Side-chain substitutions in a minibinder against a putative flavodoxin

A cysteine on a β-strand, with an arginine beside it, marks one side of the site considered here on a putative flavodoxin from Bacillota. Next to that strand lies a helix bearing small hydrophobic residues among charged ones.

Target sequence: MKTAIIYDSRTHTTEKAAAFIAKGIVESGYSEVRCFNIDEADLDYIKQSDMVIFGSPTYMASVTGKMKNWLESNIKKLNLAGKLGGAYATEQYIHGGAENAIKEMIVFMMVAGMMVYSGGSACGKPVIHLGPVGMSQNIEDFEEVFFIYGKRMGEQLGKLQKS

The binder was a helical protein of 92 residues that faced the site with its second and fourth helices.

Starting sequence: SIYSKELEKFGKEAKKKAEKAAEKGDVNNYIIYIVLKRGVEKIVKYIAKGLLTEEDKKELIRLLKKALKSDDVEEKMEILVEIHKINNEAAN

A model of the two together, with the target as the first chain:
């Protein structure tokens, strides 16, 4: 199975978080992964993916304007309906609004007809209700939570295949 | 252990390739080689615990060699998924 992780990243922090998630997904044993900045996204790989995860830095308590424009411009090209979906965000401040950025991407995924998942309270600790958040200035300190999220997403994709 | 010298070599090679990928900003190859190195570490641990059959050890060595030789991101990713699937099954 295939997973695409798609993000806006200018300072590589959101890209590093994608790499941590990707490690978890591959180590689940259920899916290969490719990571794309929106500037260089392989639309054919995304179309063929069984799971798609979106990521953004948090700007003004929202996704970046660039990410929002990219999603709006490409929603019909990605064949997203029926796919497993997830979202993550990075932020500079603990009260920066990253979970609102995650909610915006969840709303987009629901409009696109995706099945949205995060593990929620069902996977035990750490609890990830909507999607994982990491602080930009010390993103490496969040590697484990992004890794665990990725592994949970890969395992959920495996369950939907009814192994 | 008859596998320990080969596995040590594979771990060092994966580490070198991960470092080169990071230097180039090649995120997908970086992921591949970091996960490959972690796969080697798990195999070493599981051999020491007696969790791998002889058949699994031979297949894991074959897969590691194939991944380290490949220049194809998709092929390497497929191989990594199989390596970790075998390791995960051994841990259950």
């Amino acid at each position: 199975m295939k997973t695409a992780i798609i993000y806006d990243s200018r300072t590589h922090t959101t890209e590093k978080a994608a790499a941590f998630i990707a490690k978890g997904i591959v180590e689940s044993g259920y899916s290969e992964v490719r990571c794309f900045n929106i500037d260089e996204a392989d639309l054919d790989y995304i179309k063929q993916s069984d799971m798609v995860i979106f990521g953004s830095p948090t700007y003004m308590a929202s996704v970046t304007g660039k990410m929002k424009n990219w999603l709006e411009s490409n929603i019909k090209k990605l064949n997203l309906a029926g796919k497993l979906g997830g979202a993550y965000a990075t932020e500079q401040y603990i009260h920066g609004g990253a979970e609102n950025a995650i909610k915006e991407m969840i709303v987009f995924m629901m409009v696109a007809g995706m099945m949205v998942y995060s593990g929620g309270s069902a996977c035990g600790k750490p609890v990830i209700h909507l999607g994982p958040v990491g602080m930009s200035q010390n993103i490496e300190d969040f590697e484990e939570v992004f890794f665990i999220y990725g592994k949970r997403m890969g395992e959920q994709l495996g369950k939907l295949q009814k192994s | 252990s008859i596998y320990s010298k080969e596995l040590e070599k594979f771990g060092k090679e994966a580490k070198k390739k991960a470092e080169k990928a990071a230097e180039k900003g090649d995120v997908n190859n970086y992921i591949i080689y970091i996960v490959l190195k972690r796969g080697v570490e798990k195999i070493v641990k599981y051999i020491a615990k007696g969790l791998l059959t002889e058949e699994d050890k031979k297949e894991l060595i074959r897969l590691l060699k194939k991944a380290l030789k490949s220049d194809d991101v998709e092929e390497k990713m497929e191989i990594l998924v199989e390596i970790h699937k075998i390791n995960n099954e051994a841990a259950n």

Nothing was measured at the bench; all structures and effects on binding were computed. Each mutant was made from, and compared with, the incumbent, meaning the best design up to that point.

1. There was reason to expect that N28A, in helix 2, would make binding far weaker. The binder's N28 had rested against target R34 and formed a hydrogen bond to the backbone of C35. Alanine has no side-chain group that can make this bond, a plausible cause of the loss, although the mutant could not be placed reliably on the target. The starting design remained the incumbent.

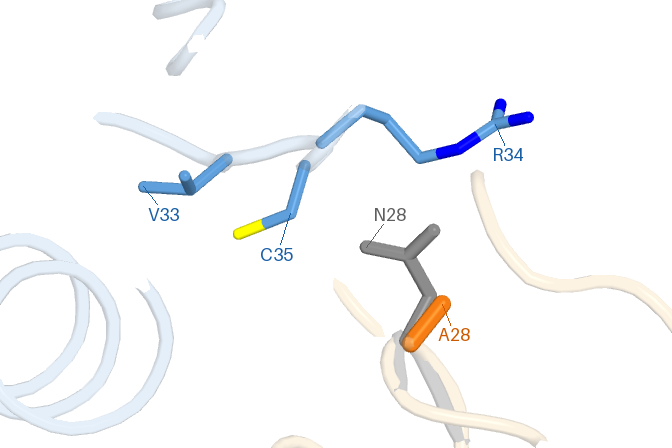
N28A laid onto the earlier design's pose near target V33, R34 and C35, with the old side chain gray, the new one orange and target residues blue. In every panel, a dashed line is a polar contact in that particular model; some don't hold up in repeat predictions, and the text doesn't count them.

2. Owing to I31V, in helix 2, the complex was predicted to strengthen. Valine kept the contacts that isoleucine had made with target A19 and A22, and binder M77 gained one with target V26. Removing a single carbon may have let the helices settle together more comfortably. I31V was carried forward.

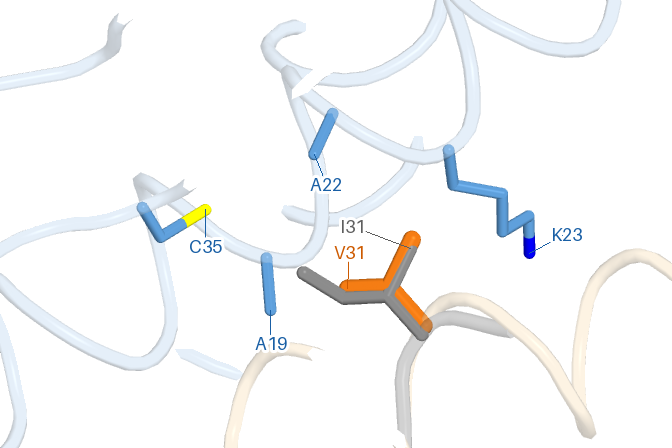
I31V beside target A19, A22, K23 and C35.

3. In the model, N28F appeared to leave the binder far worse at binding the target. The incumbent's asparagine touched target R34 and C35 and kept its backbone hydrogen bond, whereas the mutant had no dependable binding geometry. Added hydrophobic surface was apparently no replacement for the small polar amide, and the substitution was dropped.

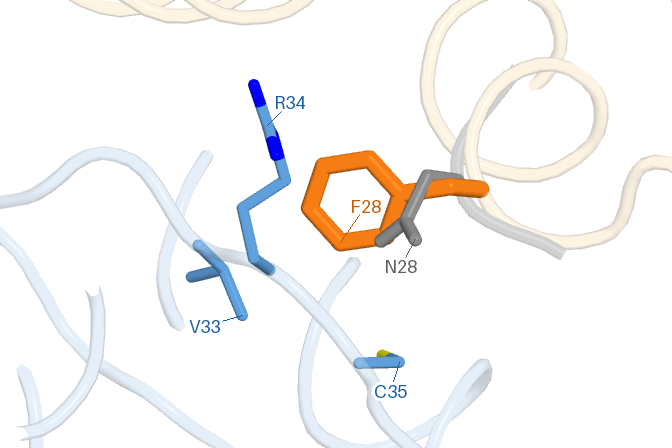
N28F superimposed on the earlier design's pose, with target V33, R34 and C35.

4. N28Q gave reason to expect much weaker binding. Glutamine retains the amide with which asparagine bonded to the backbone of target C35, but carries it one methylene farther out. No trustworthy arrangement of the complex emerged, which suggested that reach mattered here as well as chemistry. N28 stayed.

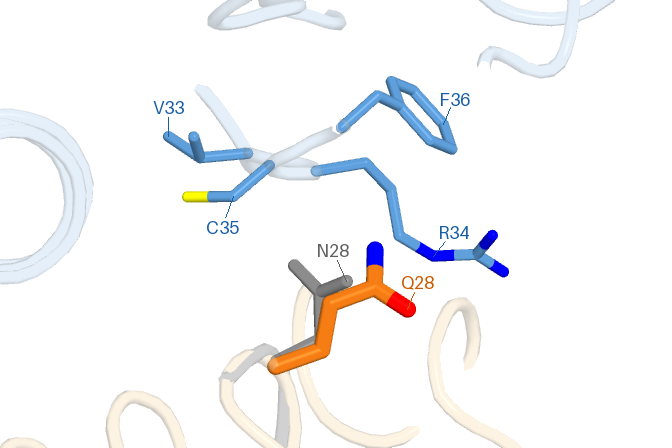
N28Q laid onto the earlier design's pose, with target V33, R34, C35 and F36.

5. With V35S, in helix 2, the modelled complex strengthened greatly. Valine had lain against target K23, V26 and E27, while serine only grazed V26. Elsewhere, binder M77 reached target V33 and binder V81 reached target V26, although binder K42 came near the like charge of target K151. The branched valine may have acted as a wedge, keeping helix 4 from seating fully. V35S joined I31V in the incumbent.

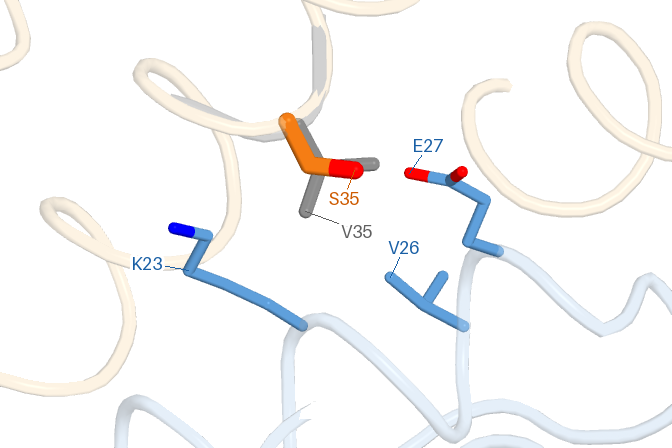
V35S beside target K23, V26 and E27.

6. In the model, R38E, in helix 2, left the binder about as good at binding as before. Arginine had formed a salt bridge with target E27. Glutamate bridged to target K23 instead, but lay near the acidic E27 and E143, while binder K42 was no longer close to target K151. These electrostatic gains and costs may have cancelled. R38 was retained.

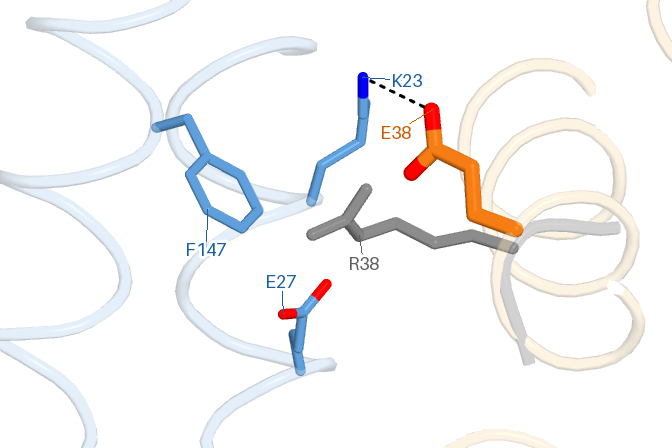
R38E with target K23, E27 and F147.

7. There was reason to expect that S35V together with E74R, in helix 4, would weaken binding greatly. The restored valine pressed on target K23 and V26, and binder V81 and H84 both lost contact with V26. At binder position 74, a salt bridge to target K2 gave way to a pairing of like charges, though the repulsion from target E32 was gone. The earlier comparison at position 35 made valine a likely contributor, but the share of E74R was not isolated. Neither was kept.

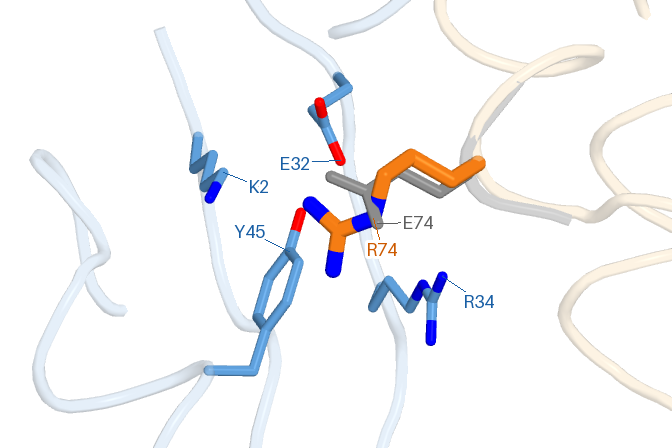
E74R with target K2, E32, R34 and Y45.

8. After K85R, in helix 4, the complex was predicted to hold much as before. Lysine and arginine alike only brushed G29 in a target loop, so exchanging one positive side chain for another probably had little to act on. The incumbent stood.

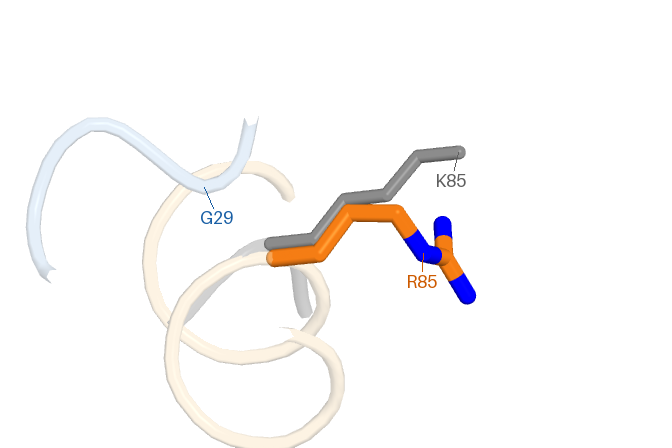
K85R near target G29.

9. In the model, N28F, now made in the design carrying both I31V and V35S, again left the binder far worse at binding. Asparagine had still met target R34 and bonded to the backbone of C35, and the mutant again lacked a credible placement. The gain from V35S evidently could not make up for this substitution, which was discarded.

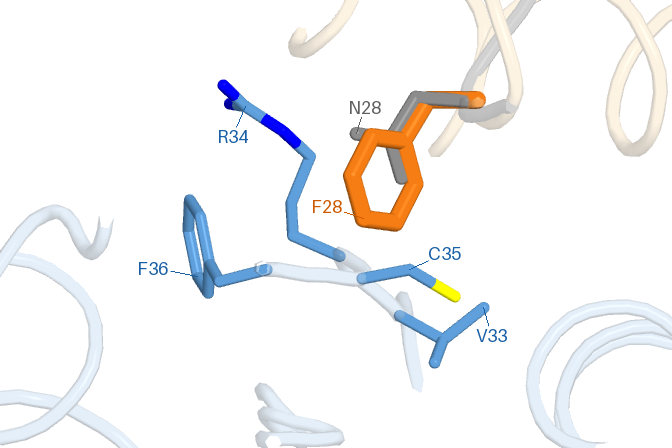
N28F overlaid on the earlier design's pose, with target V33, R34, C35 and F36.

10. The pair I34E, in helix 2, and L80A, in helix 4, gave reason to expect stronger binding. Glutamate preserved isoleucine's contact with target K23 and added a salt bridge to it, despite lying near target E143. Alanine scarcely reached target V26, against which leucine had rested. Binder V31, S35 and K42 gained packing against target K23, V26 and E27, respectively, while binder N28 and V73 lost theirs against target C35 and R34. The new charge pair, the reduced bulk or both could have been responsible. Both substitutions were carried forward.

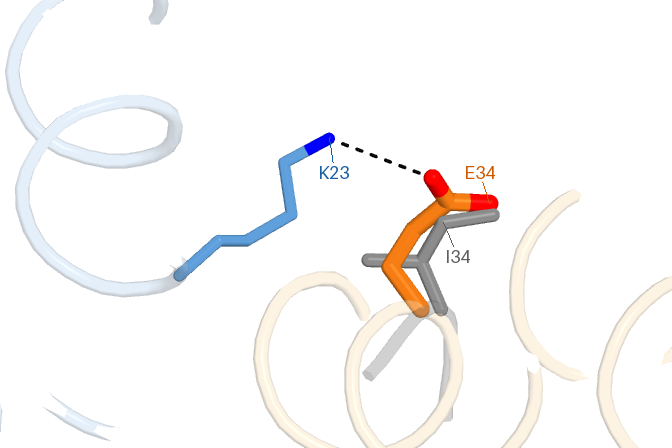
I34E beside target K23.

11. With S35A and R38M, the computed complex stayed about as stable as before. Alanine touched target V26 as serine had. Methionine gave up arginine's salt bridge to target E27 but lay against both E27 and F147, and binder N28 regained its packing with target C35. Small size may thus have mattered more than the hydroxyl at position 35, although the two substitutions could have offset each other. Neither was adopted.

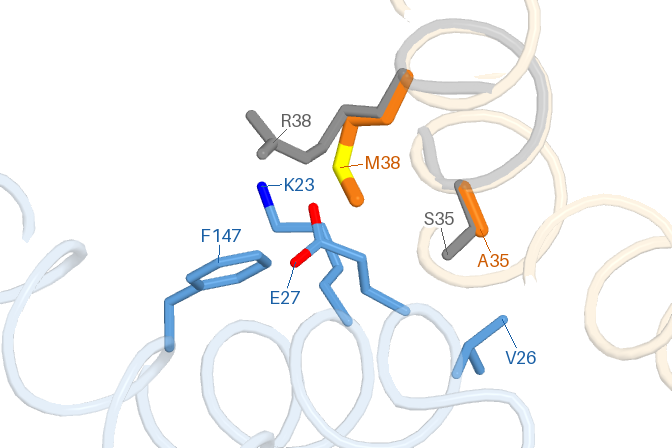
R38M and S35A with target K23, V26, E27 and F147.

12. In the model, V31Y combined with V73E, in helix 4, appeared to leave the binder worse at binding. Tyrosine kept valine's contacts with target A19, A22 and K23, extended to V33 and C35, and hydrogen-bonded to the V33 backbone, while binder V27 lost contact with target A19. Binder position 73 only skimmed target R34 in either form. The added contacts did not explain the decline; crowding by the ring was possible, but so was a cost from V73E. The incumbent was unchanged.

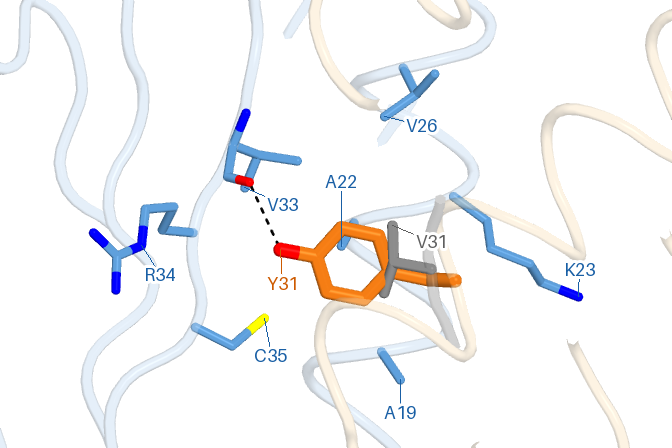
V31Y among target A19, A22, K23, V26, V33, R34 and C35.

13. There was reason to expect that E78H, in helix 4, would make binding neither appreciably stronger nor weaker. Glutamate had sat near the like charge of target E32, and histidine formed a hydrogen bond to that residue instead. The exchange looked favorable, but such peripheral interactions may be damped by water. E78 was kept.

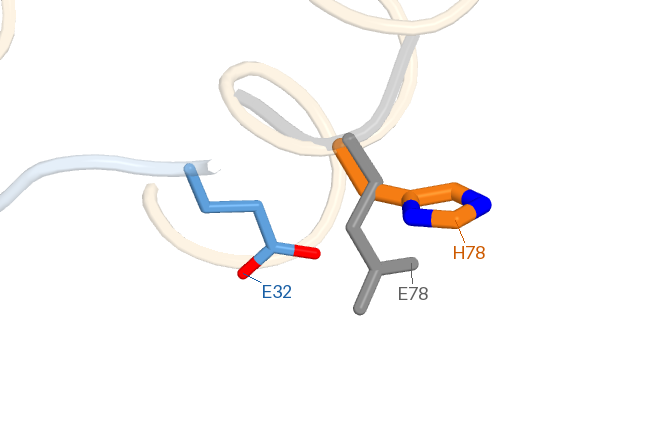
E78H beside target E32.

14. Following V27I, in helix 2, the complex was predicted to remain about as strong. Both side chains lay against target E15, A19 and C35, and binder Y30 gained a contact with target K23. The position seemed to have room for another carbon without profiting from it, and V27 stayed.

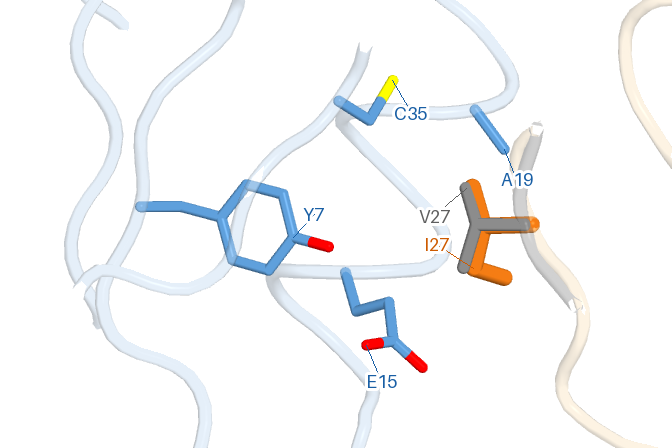
V27I with target Y7, E15, A19 and C35.

15. In the model, E74D appeared to leave the binder little better or worse at binding. Glutamate had lain near the acidic target E32, whereas the shorter aspartate formed a salt bridge with target R34. The contacts alone did not explain why this brought no gain. The substitution was not retained.

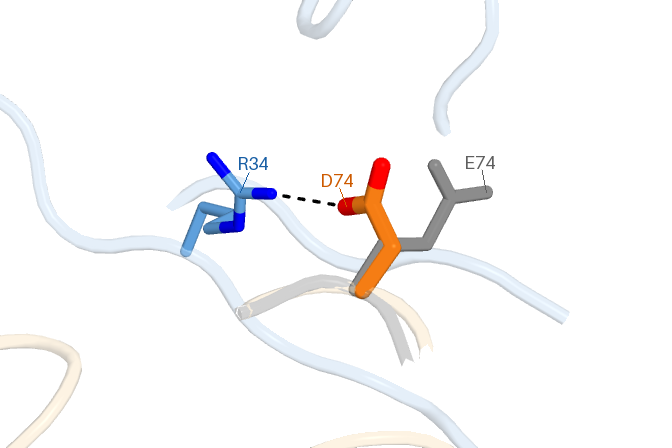
E74D beside target R34.

The best design overall was mutant 10, carrying I31V, I34E, V35S and L80A. It was predicted to bind far better than the starting design, and its interface was modelled with confidence.

Final sequence: SIYSKELEKFGKEAKKKAEKAAEKGDVNNYVIYESLKRGVEKIVKYIAKGLLTEEDKKELIRLLKKALKSDDVEEKMEIAVEIHKINNEAAN

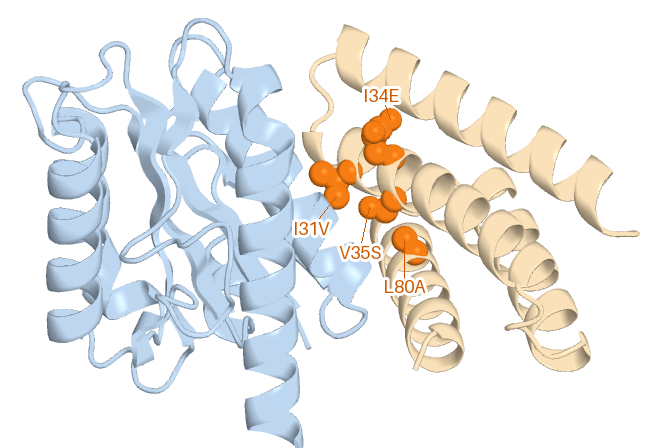
The whole final complex, with the target pale blue, the binder pale orange and the side chains that differ from the start as orange spheres.

The predictions favored, above all, asparagine at binder position 28, hydrogen-bonded to the backbone of target C35. Facing the target helix, they favored modest side chains: valine at 31 against A19, A22 and K23, and serine, or perhaps alanine, at 35 against V26. Glutamate at 34, paired with target K23, and alanine at 80 were favored as a combination. Binder M77, V81 and H84 gathered around target V26, and binder N88 bonded to the backbone of target E27 and S28, though none of these four was varied.

Binder positions 27, 38, 78 and 85 tolerated the alternatives tried, as 74 tolerated aspartate, and a new salt bridge or hydrogen bond did not by itself ensure stronger predicted binding. The changes to avoid were alanine, glutamine or phenylalanine at 28, valine at 35, and tyrosine at 31 together with glutamate at 73. On the whole, the predictions favored one precisely placed amide against the target's strand, with side chains small enough to let the binder lie snugly along its helix.